An aspartate stands at the entrance to a helix rich in alanine and leucine, near the C-terminus of the major capsid protein from an uncultured marine virus. That helix and nearby loops form the target site for a 69-residue minibinder. All structures and binding outcomes here come from computation, and none has been measured.

Target: MALKRTSEPFIISTSVSESAANTFTQSEVAVNLNPLDQEVLLILAVDIDAFAPDIVTGLNTRQVVSVSTSSQTTVVGINSSACIASQTIDVKTDGVNHVAFDRLLAAGPTSDLIDYVGILATNNFFLQTQGTNNTGAKGGNVRMWAVRAKADSATYAALVNSELLSA

Starting binder: GFSLREARRSPRARREFMREFRRAERRFRRMFRRHGGRVLDPSAYSPEEQELMLTFADLFRLYVLLENQ

Backbone model:
């Protein structure tokens, strides 16, 4: 009724690296979906391994890695409908001490709860990264678990256009 | 909006979600047929039609989660 699964679960592993320190950088990942079969990718889980920001005396530093269904001009988080997953690592300072805070939004299914699902209807997804106050370029690694599925033509149209309109 | 957690916990919340989902689905499928049953460029749709597509797509994503649990 909703989506008909057409594959077993599989893994996509990829990465994104800043073009220069603290510079928004986006990487496009192509997915071979067959639009003639109205094929979509049902995203089961995403994990992120963001590179830690530097410790810089007297400065807060940060690194963000995000994963989205559509192209973005900034890193994205839980406030964006396009966001599939994100991780933020902050190193905060009071001027003397430095403490790291790590927040990862990535869904891992449990036996009786699915907290996070993305559906990709276009032939790509996007990774974003940007740091703050780091001394060098950073990035992160991303792993995605997904299955291929088929939608009827009306549902497929809605999914494709919702992604395009949300860009 | 509808909550996945609430819909999983409560038969009443699930029924309410399903009613809203089916209503949005009927409206969207009617619009889709009016456009010849084809995927068109987003600019071909009115703002009202675009909102209907977004609403249906959002509800559909929640529906898939409920079906796949």
């Amino acid at each position: 009724m909703a989506l008909k699964r057409t594959s077993e679960p599989f893994i996509i592993s990829t990465s994104v690296s800043e073009s220069a320190a603290n510079t928004f950088t986006q990487s496009e990942v192509a997915v071979n979906l067959n639009p003639l079969d109205q094929e979509v990718l049902l995203i089961l889980a995403v994990d992120i391994d963001a590179f830690a920001p530097d410790i810089v005396t007297g400065l807060n530093t940060r690194q963000v890695v995000s994963v989205s269904t559509s192209s973005q001009t900034t890193v994205v988080g839980i406030n964006s409908s396009a966001c599939i997953a994100s991780q933020t690592i902050d190193v905060k300072t009071d001027g003397v001490n430095h403490v790291a805070f790590d927040r990862l939004l990535a869904a891992g299914p449990t036996s009786d709860l699915i907290d996070y699902v993305g559906i990709l209807a276009t032939n790509n997804f996007f990774l974003q990264t940007q740091g703050t106050n780091n001394t060098g370029a950073k990035g992160g690694n991303v792993r995605m678990w997904a299955v291929r599925a088929k939608a009827d033509s009306a549902t497929y149209a809605a999914l494709v256009n919702s992604e395009l309109l949300s860009a | 909006g509808f909550s996945l957690r609430e819909a999983r916990r409560s038969p009443r919340a699930r029924r309410e979600f399903m009613r809203e989902f089916r209503r949005a689905e009927r409206r969207f499928r009617r619009m889709f047929r009016r456009h010849g049953g084809r995927v068109l460029d987003p600019s071909a749709y009115s703002p009202e039609e675009q909102e209907l597509m977004l609403t249906f797509a959002d509800l559909f994503r929640l529906y898939v989660l409920l079906e796949n649990q």

Each mutant is made from the best design so far, called the template, and compared with it. Replaced residues are always the binder's, and the partners they touch are the target's.

Are F32L, L54Q and E67Q good or bad for binding? Phe32, in binder helix 2, rests on Ser153, Ala154 and Ala157. In helix 3, Leu54 meets Ser162 and Leu165, and Glu67 grazes Ala2.

Prediction: Very bad, with no reliable docking. Shrinking Phe32 and making position 54 polar may both weaken nonpolar packing.

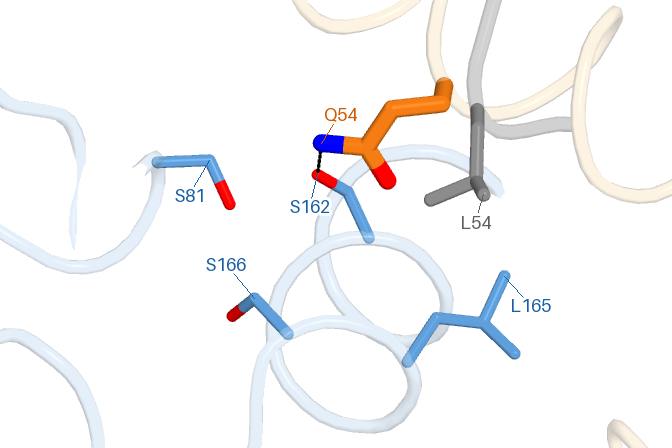
L54Q near target Ser162 and Leu165, with the old side chain gray, the new one orange and target residues blue. Each close-up shows one of several predicted models, with close polar atoms joined by dashes; the description keeps to bonds found in a majority of the models.

How does the mutant with L54M, L65I and E67Q fare? Leu54 lies against Ser162 and Leu165, Leu65 in helix 3 touches Ile114, and Glu67 brushes Ala2.

Prediction: About equally, so the template stays. Met54 keeps leucine's partners, probably because it too is nonpolar. Ile65 and Gln67 make no lasting contact, at little apparent cost.

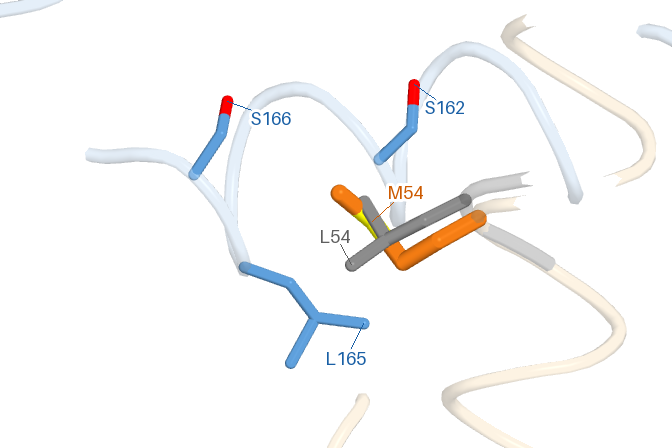
L54M beside target Ser162, Leu165 and Ser166.

Do M53L, F60W and E67N help or hurt? In helix 3, Met53 touches Asn161, Phe60 nestles among Ala2, Leu3, Thr155 and Leu159, and Glu67 skims Ala2.

Prediction: They hurt, leaving the binder's placement uncertain. Tryptophan may be too bulky for the space around Phe60, although the replacements cannot be judged separately.

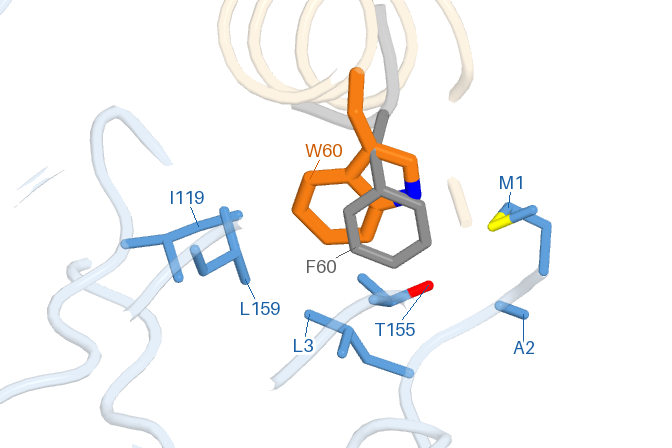
F60W among target Ala2, Leu3, Thr155 and Leu159.

Do R8T, F32L and R61V favour or disfavour binding? Arg8 in helix 1 lies on Leu113, Phe32 covers Ser153, Ala154 and Ala157, and Arg61 in helix 3 hydrogen-bonds to Ser162.

Prediction: They strongly disfavour it, and no dependable complex emerges. Valine's side chain cannot form that hydrogen bond, and the smaller Leu32 is again a suspect.

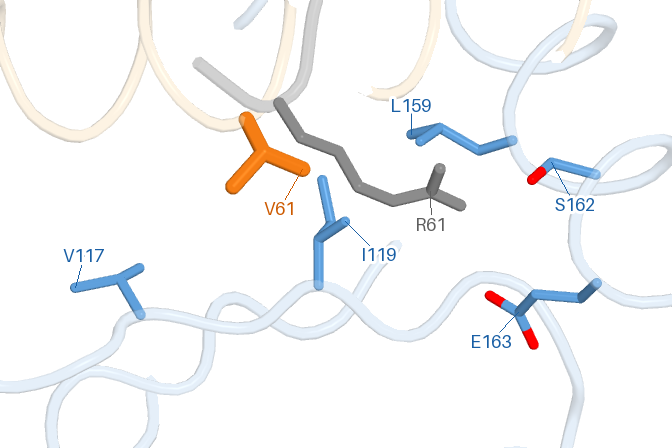
R61V near target Leu159, Ser162 and Glu163.

Are L40E, F60Y and R61K good or bad? Leu40, in the binder's loop after helix 2, grazes Asn161. Phe60 sits by Leu3 and Leu159, and Arg61 bonds to Ser162.

Prediction: Bad, with no convincing fit. Tyrosine's hydroxyl may suit those leucines poorly, and lysine keeps arginine's charge without its reach or range of hydrogen bonds.

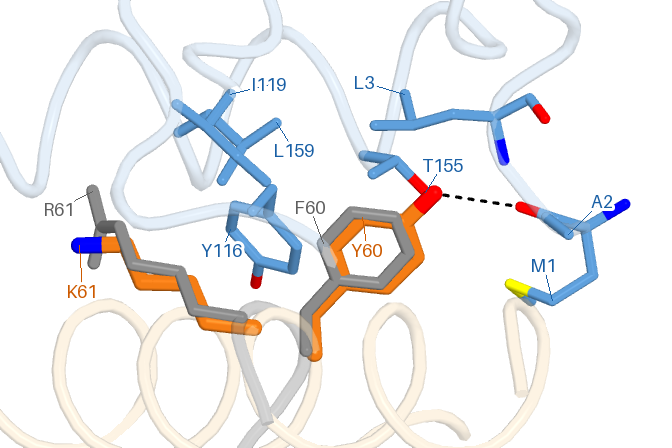
F60Y and R61K with target Leu3, Tyr116 and Leu159.

How does the combination of A57V, F60Q and V64L fare? Along helix 3, Ala57 lightly touches Ala158, Leu159 and Ser162, Phe60 meets Leu3 and Leu159, and Val64 also rests on Leu3.

Prediction: Far worse, without a settled position. Glutamine replaces a nonpolar ring with a polar amide, while the larger side chains at 57 and 64 may crowd the target.

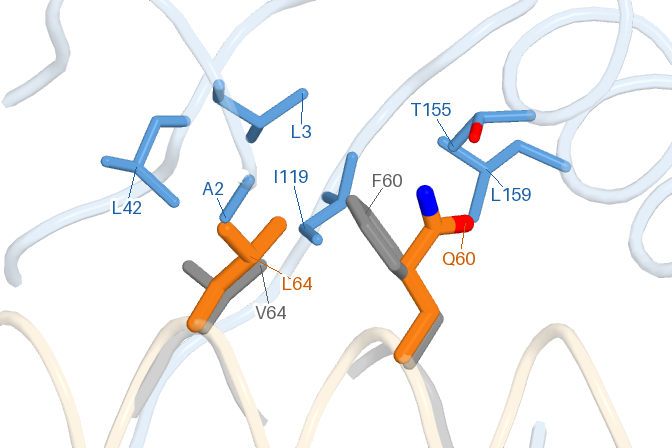
F60Q and V64L, overlaid on the template's pose, near target Leu3 and Leu159.

Do F32V, Q50M and V64S help or hurt? Phe32 spans Ser153, Ala154 and Ala157, Gln50 in helix 3 touches Leu165, and Val64 meets Leu3.

Prediction: They hurt badly, and the docking is unreliable. Valine probably covers too little of the target helix, and serine offers Leu3 little nonpolar surface.

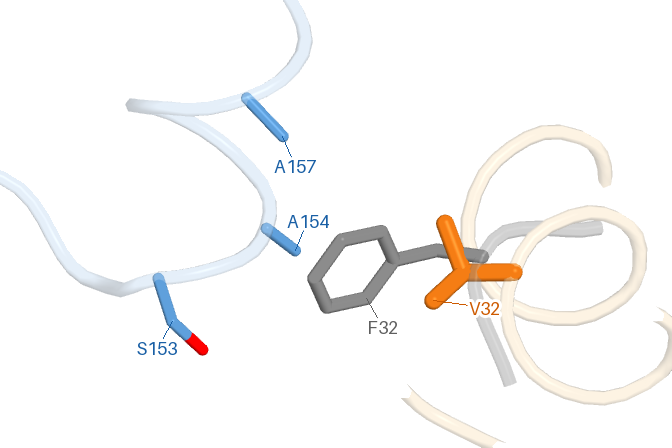
F32V, overlaid on the template's pose, with target Ser153, Ala154 and Ala157.

Do M53A, L54I and Y63W favour or disfavour binding? In helix 3, Met53 contacts Asn161, Leu54 contacts Ser162 and Leu165, and Tyr63 contacts Ala2.

Prediction: They favour it, and this mutant becomes the template. Ala53 only brushes Ala158 and Asn161, Ile54 keeps Leu165, and Trp63 covers both Met1 and Ala2. Binder Phe28, Tyr45 and Ala57 gain packing on target Ala157, Asn161 and Ala158, respectively. Less bulk at 53 may let the helices settle together, though the larger ring at 63 could also contribute.

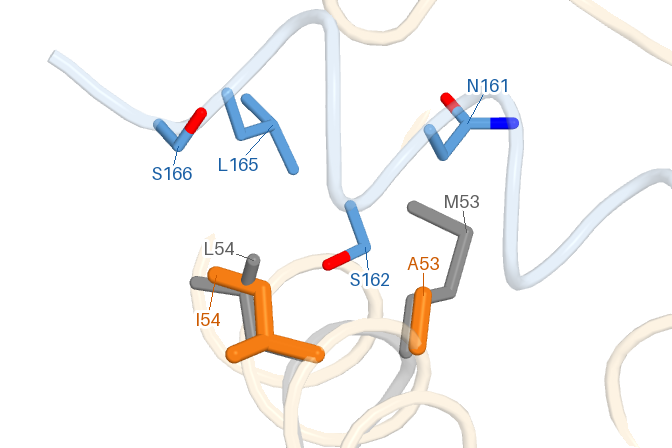
L54I and M53A beside target Asn161, Ser162 and Leu165.

Are R29N, L40N and R61H good or bad? Arg29 in helix 2 forms a salt bridge with Asp152 and touches Ala154, while Leu40 skims Asn161. Arg61 lies on Leu159 and hydrogen-bonds to Ser162 and the Tyr116 backbone.

Prediction: Very bad, with no trustworthy placement. Asparagine cannot keep the salt bridge, and histidine is probably too short to link Arg61's partners. Their separate costs are unknown.

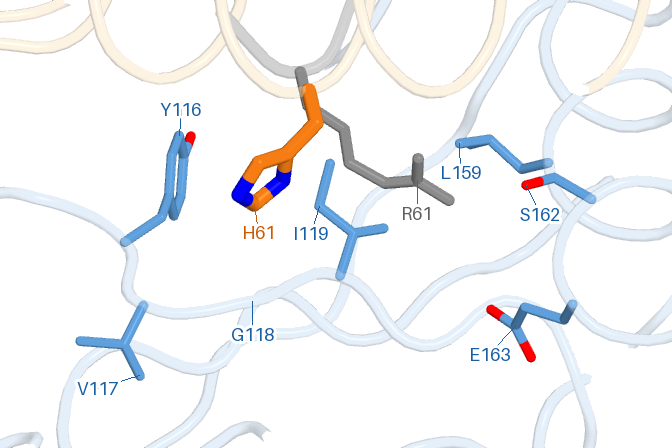
R61H near target Tyr116, Leu159 and Ser162.

How do F21Q, A57E and F60Y fare together? Phe21 in helix 2 has no regular partner, Ala57 sits against Ala158 and Leu159, and Phe60 meets Leu3, Thr155 and Leu159.

Prediction: Far worse, and the complex is poorly defined. Glutamate and tyrosine likely push a charge and a hydroxyl into a snug, largely nonpolar patch.

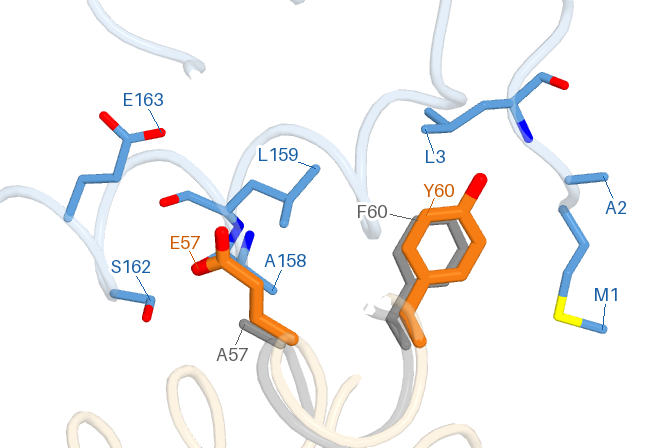
F60Y and A57E, overlaid on the template's pose, near target Leu3, Ala158 and Leu159.

Do L4Y, R38G and L65A help or hurt? Leu4 in helix 1 grazes Leu113, Arg38 in the loop has no steady partner, and Leu65 touches Ile114 and Tyr116.

Prediction: They help, and all are carried forward. Tyr4 skims Asp112 and Leu113, Gly38 stays unengaged, and Ala65 keeps only Tyr116. In the binder's loop, Val39 trades packing on Ala157 for a backbone hydrogen bond to Asn161, and Leu40 settles onto Tyr156 and Ala157. Glycine's flexibility may allow this shift, but no mutant isolates it.

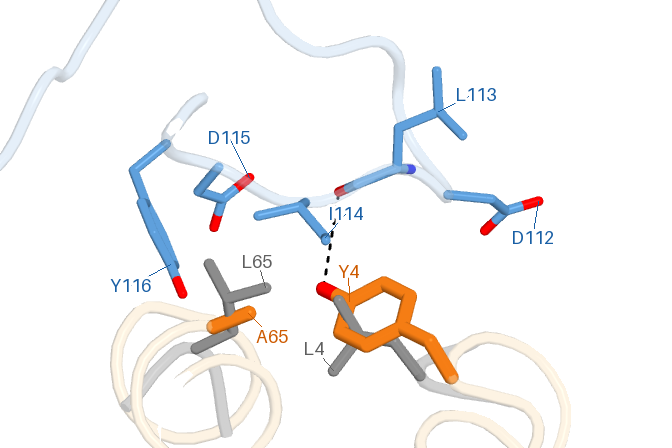
L65A and L4Y beside target Leu113, Ile114 and Tyr116.

Do L40G, I54Q and W63L favour or disfavour binding? Leu40 now lies on Tyr156, Ala157 and Val160, Ile54 on Leu165, and Trp63 on Met1 and Ala2.

Prediction: They strongly disfavour it, leaving no credible docking. Each removes nonpolar surface, and glycine may also loosen the loop too much.

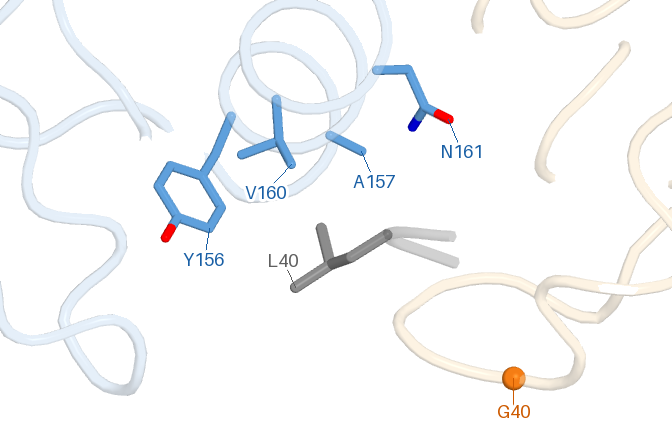
L40G, overlaid on the template's pose, with target Tyr156, Ala157 and Val160.

Are F21V, M31A and F56Y good or bad? Phe21 and Met31 in helix 2 make no lasting target contact, while Phe56 in helix 3 rests on Ala158.

Prediction: Good, making this the new template. Val21 and Ala31 remain unengaged, while Tyr56 packs against Thr155 and Ala158 and hydrogen-bonds to Thr155. Binder Arg8 gains a bond to the Asp112 backbone, and Leu40 takes over Val39's bond to Asn161. However, binder Phe28 loses Ala154, Leu40 loses Val160, and Glu25 approaches the like-charged Asp152. These mixed changes single out no cause.

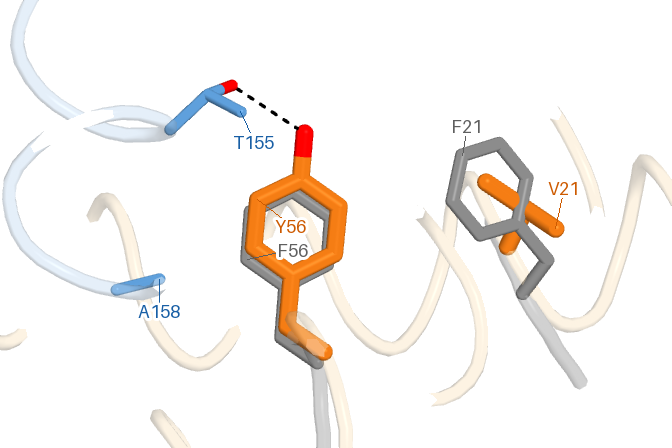
F56Y and F21V, with target Thr155 and Ala158.

How does the mutant with I54N, E67M and Q69R fare? Ile54 touches Leu165, Glu67 lies on Met1 and Ala2 and bonds to the Ala2 backbone, and the terminal Gln69 brushes Leu113 and Asp115.

Prediction: Worse. Asn54 exchanges Leu165 for a hydrogen bond to Ser162, Met67 loses its hold, and Arg69 only grazes Asp115. Binder Val21 and Glu25 reach Met1, and Ala57 reaches Ala158, but these gains apparently fail to offset the losses.

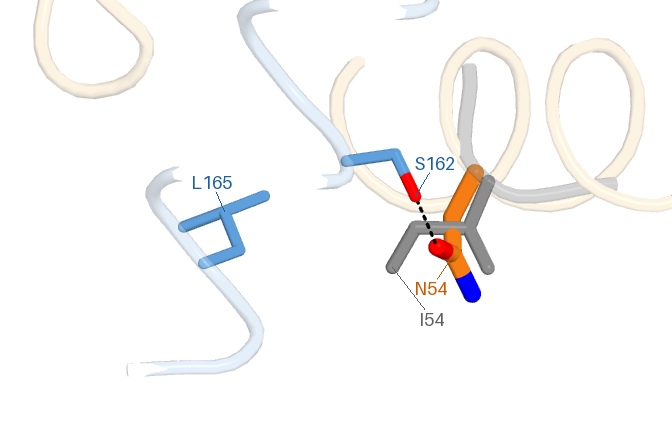
I54N beside target Ser162 and Leu165.

Do P42Q, A53V and W63V help or hurt? Pro42 in the loop sits against Asn161, Leu164 and Leu165, Ala53 against Ala158 and Asn161, and Trp63 against Ala2.

Prediction: They hurt badly, with no well-defined complex. Losing proline may relax the loop, while valine may be too bulky at 53 and too small at 63.

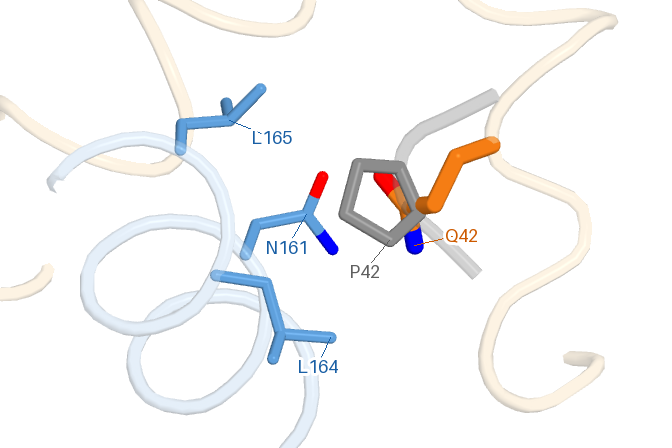
P42Q, overlaid on the template's pose, near target Asn161, Leu164 and Leu165.

Do R5N, A57K and N68F favour or disfavour binding? Binder Arg5 in helix 1 touches Leu113, and Ala57 touches Leu159. Asn68, ending helix 3, meets Asp115 and hydrogen-bonds to the target's own Arg5.

Prediction: They strongly disfavour it, and the placement is doubtful. Lysine probably overfills the space at 57, and phenylalanine cannot keep asparagine's hydrogen bond.

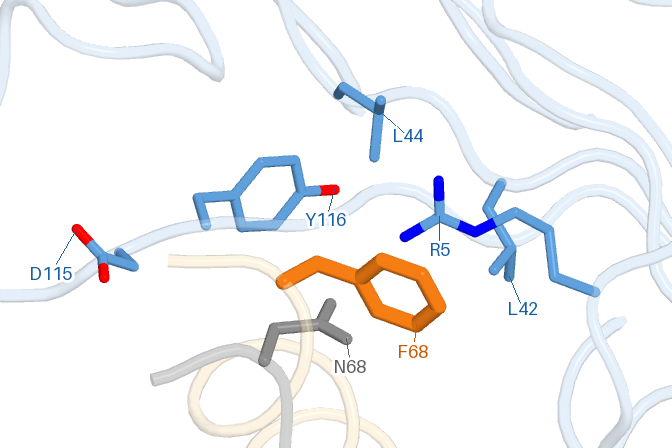
N68F near target Arg5, Asp115 and Tyr116.

Are Y4F, Y56F and Q69R good or bad? Tyr4 packs on Leu113 and bonds to its backbone, Tyr56 bonds to Thr155 and covers it and Ala158, and Gln69 skims Leu113 and Asp115.

Prediction: Neither, so the template stays. Both phenylalanines keep the packing without the hydrogen bonds, Arg69 brushes Asp115, and binder Trp63 regains Met1. The rings seem to matter more than their hydroxyls, which casts doubt on the Thr155 bond as the source of the earlier gain.

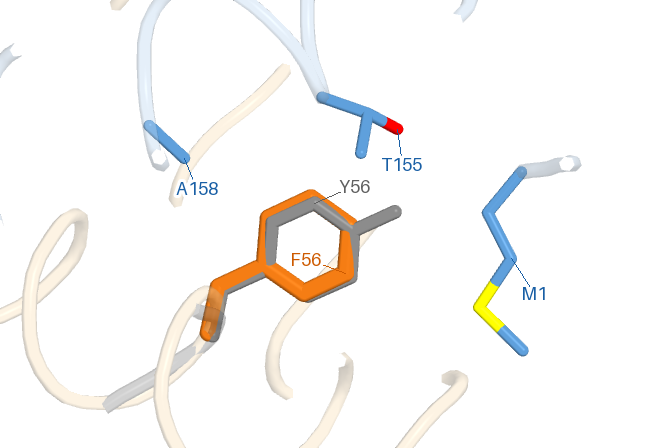
Y56F with target Met1, Thr155 and Ala158.

How do R29N, L40D and A65L fare? Arg29 pairs with Asp152 and touches Ala154. Leu40 rests on Tyr156 and Ala157 and makes a backbone bond to Asn161, while Ala65 meets Ile114.

Prediction: About equally, and none is kept. Asn29 only grazes Ala154, Asp40 retains leucine's contacts and adds Val160, and Leu65 adds Tyr116. Binder Val21 and Glu25 engage Met1, while binder Arg5, Tyr45 and Glu67 lose some packing. The salt bridge appears dispensable here, and aspartate may work at 40 because a backbone bond needs no particular side chain.

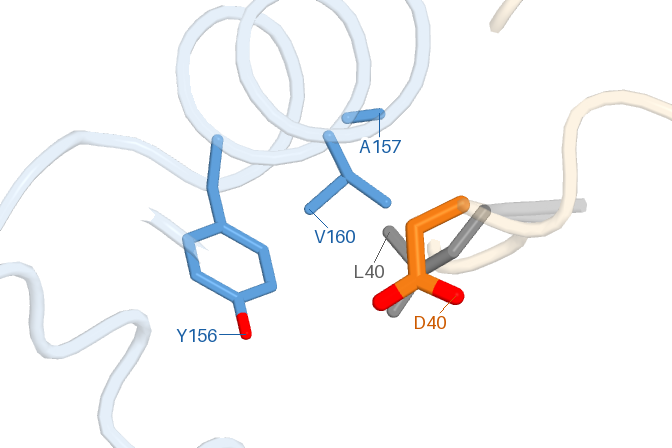
L40D beside target Tyr156, Ala157 and Val160.

Do F28Y, P42A and A53M help or hurt? Phe28 in helix 2 covers Ala157 and Ala158, Pro42 meets Asn161, Leu164 and Leu165, and Ala53 touches Ala158 and Asn161.

Prediction: They hurt badly, with no reliable fit. A hydroxyl against the alanines or a looser loop may be responsible. Methionine was tolerated at 53 initially, but may crowd the present arrangement.

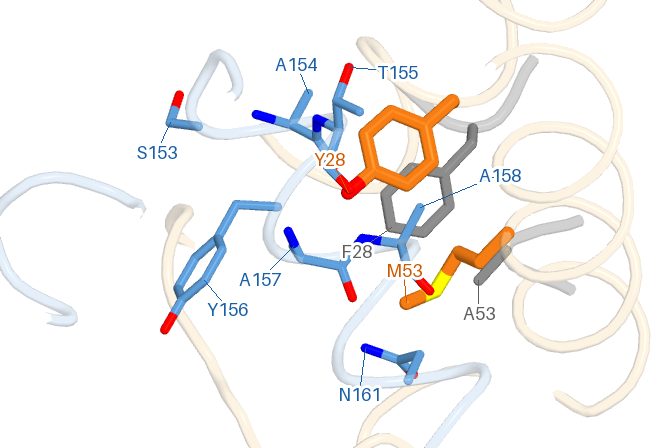
F28Y and A53M, overlaid on the template's pose, near target Ala157, Ala158 and Asn161.

The best design carries L4Y, F21V, M31A, R38G, M53A, L54I, F56Y, Y63W and L65A. It is predicted to bind far better than the starting binder, with a confidently modelled interface.

Final binder: GFSYREARRSPRARREFMREVRRAERRFRRAFRRHGGGVLDPSAYSPEEQELAITYADLFRLWVALENQ

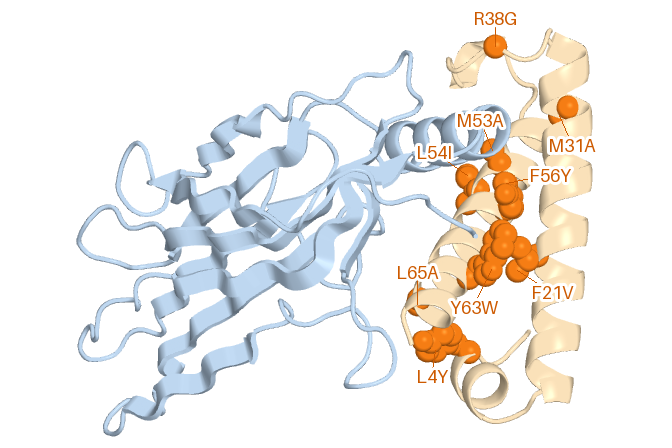
The final complex, with the target pale blue, the binder pale orange and side chains that differ from the start as orange spheres.

Because the replacements came in groups, the lessons for each position are inferences. The predictions favour nonpolar cover for the target's C-terminal helix: binder Phe28 and Phe32 over its alanines, Phe60 between target Leu3 and Leu159, and Pro42 and a nonpolar residue at 54 against Leu165. They favour alanine at binder positions 53 and 57, where the helices come close, and aromatic rings at 56 and 63. Binder Arg61, bonding to target Ser162 and the Tyr116 backbone, looks worth keeping, as may the polar Glu67 and Asn68.

The salt bridge to target Asp152 and the hydroxyls at binder positions 4 and 56 seem optional, and position 65 accepts several nonpolar side chains. The predictions argue against shrinking binder Phe32, enlarging Ala57, placing a polar amide at 54, or replacing Phe60 with anything larger or more polar.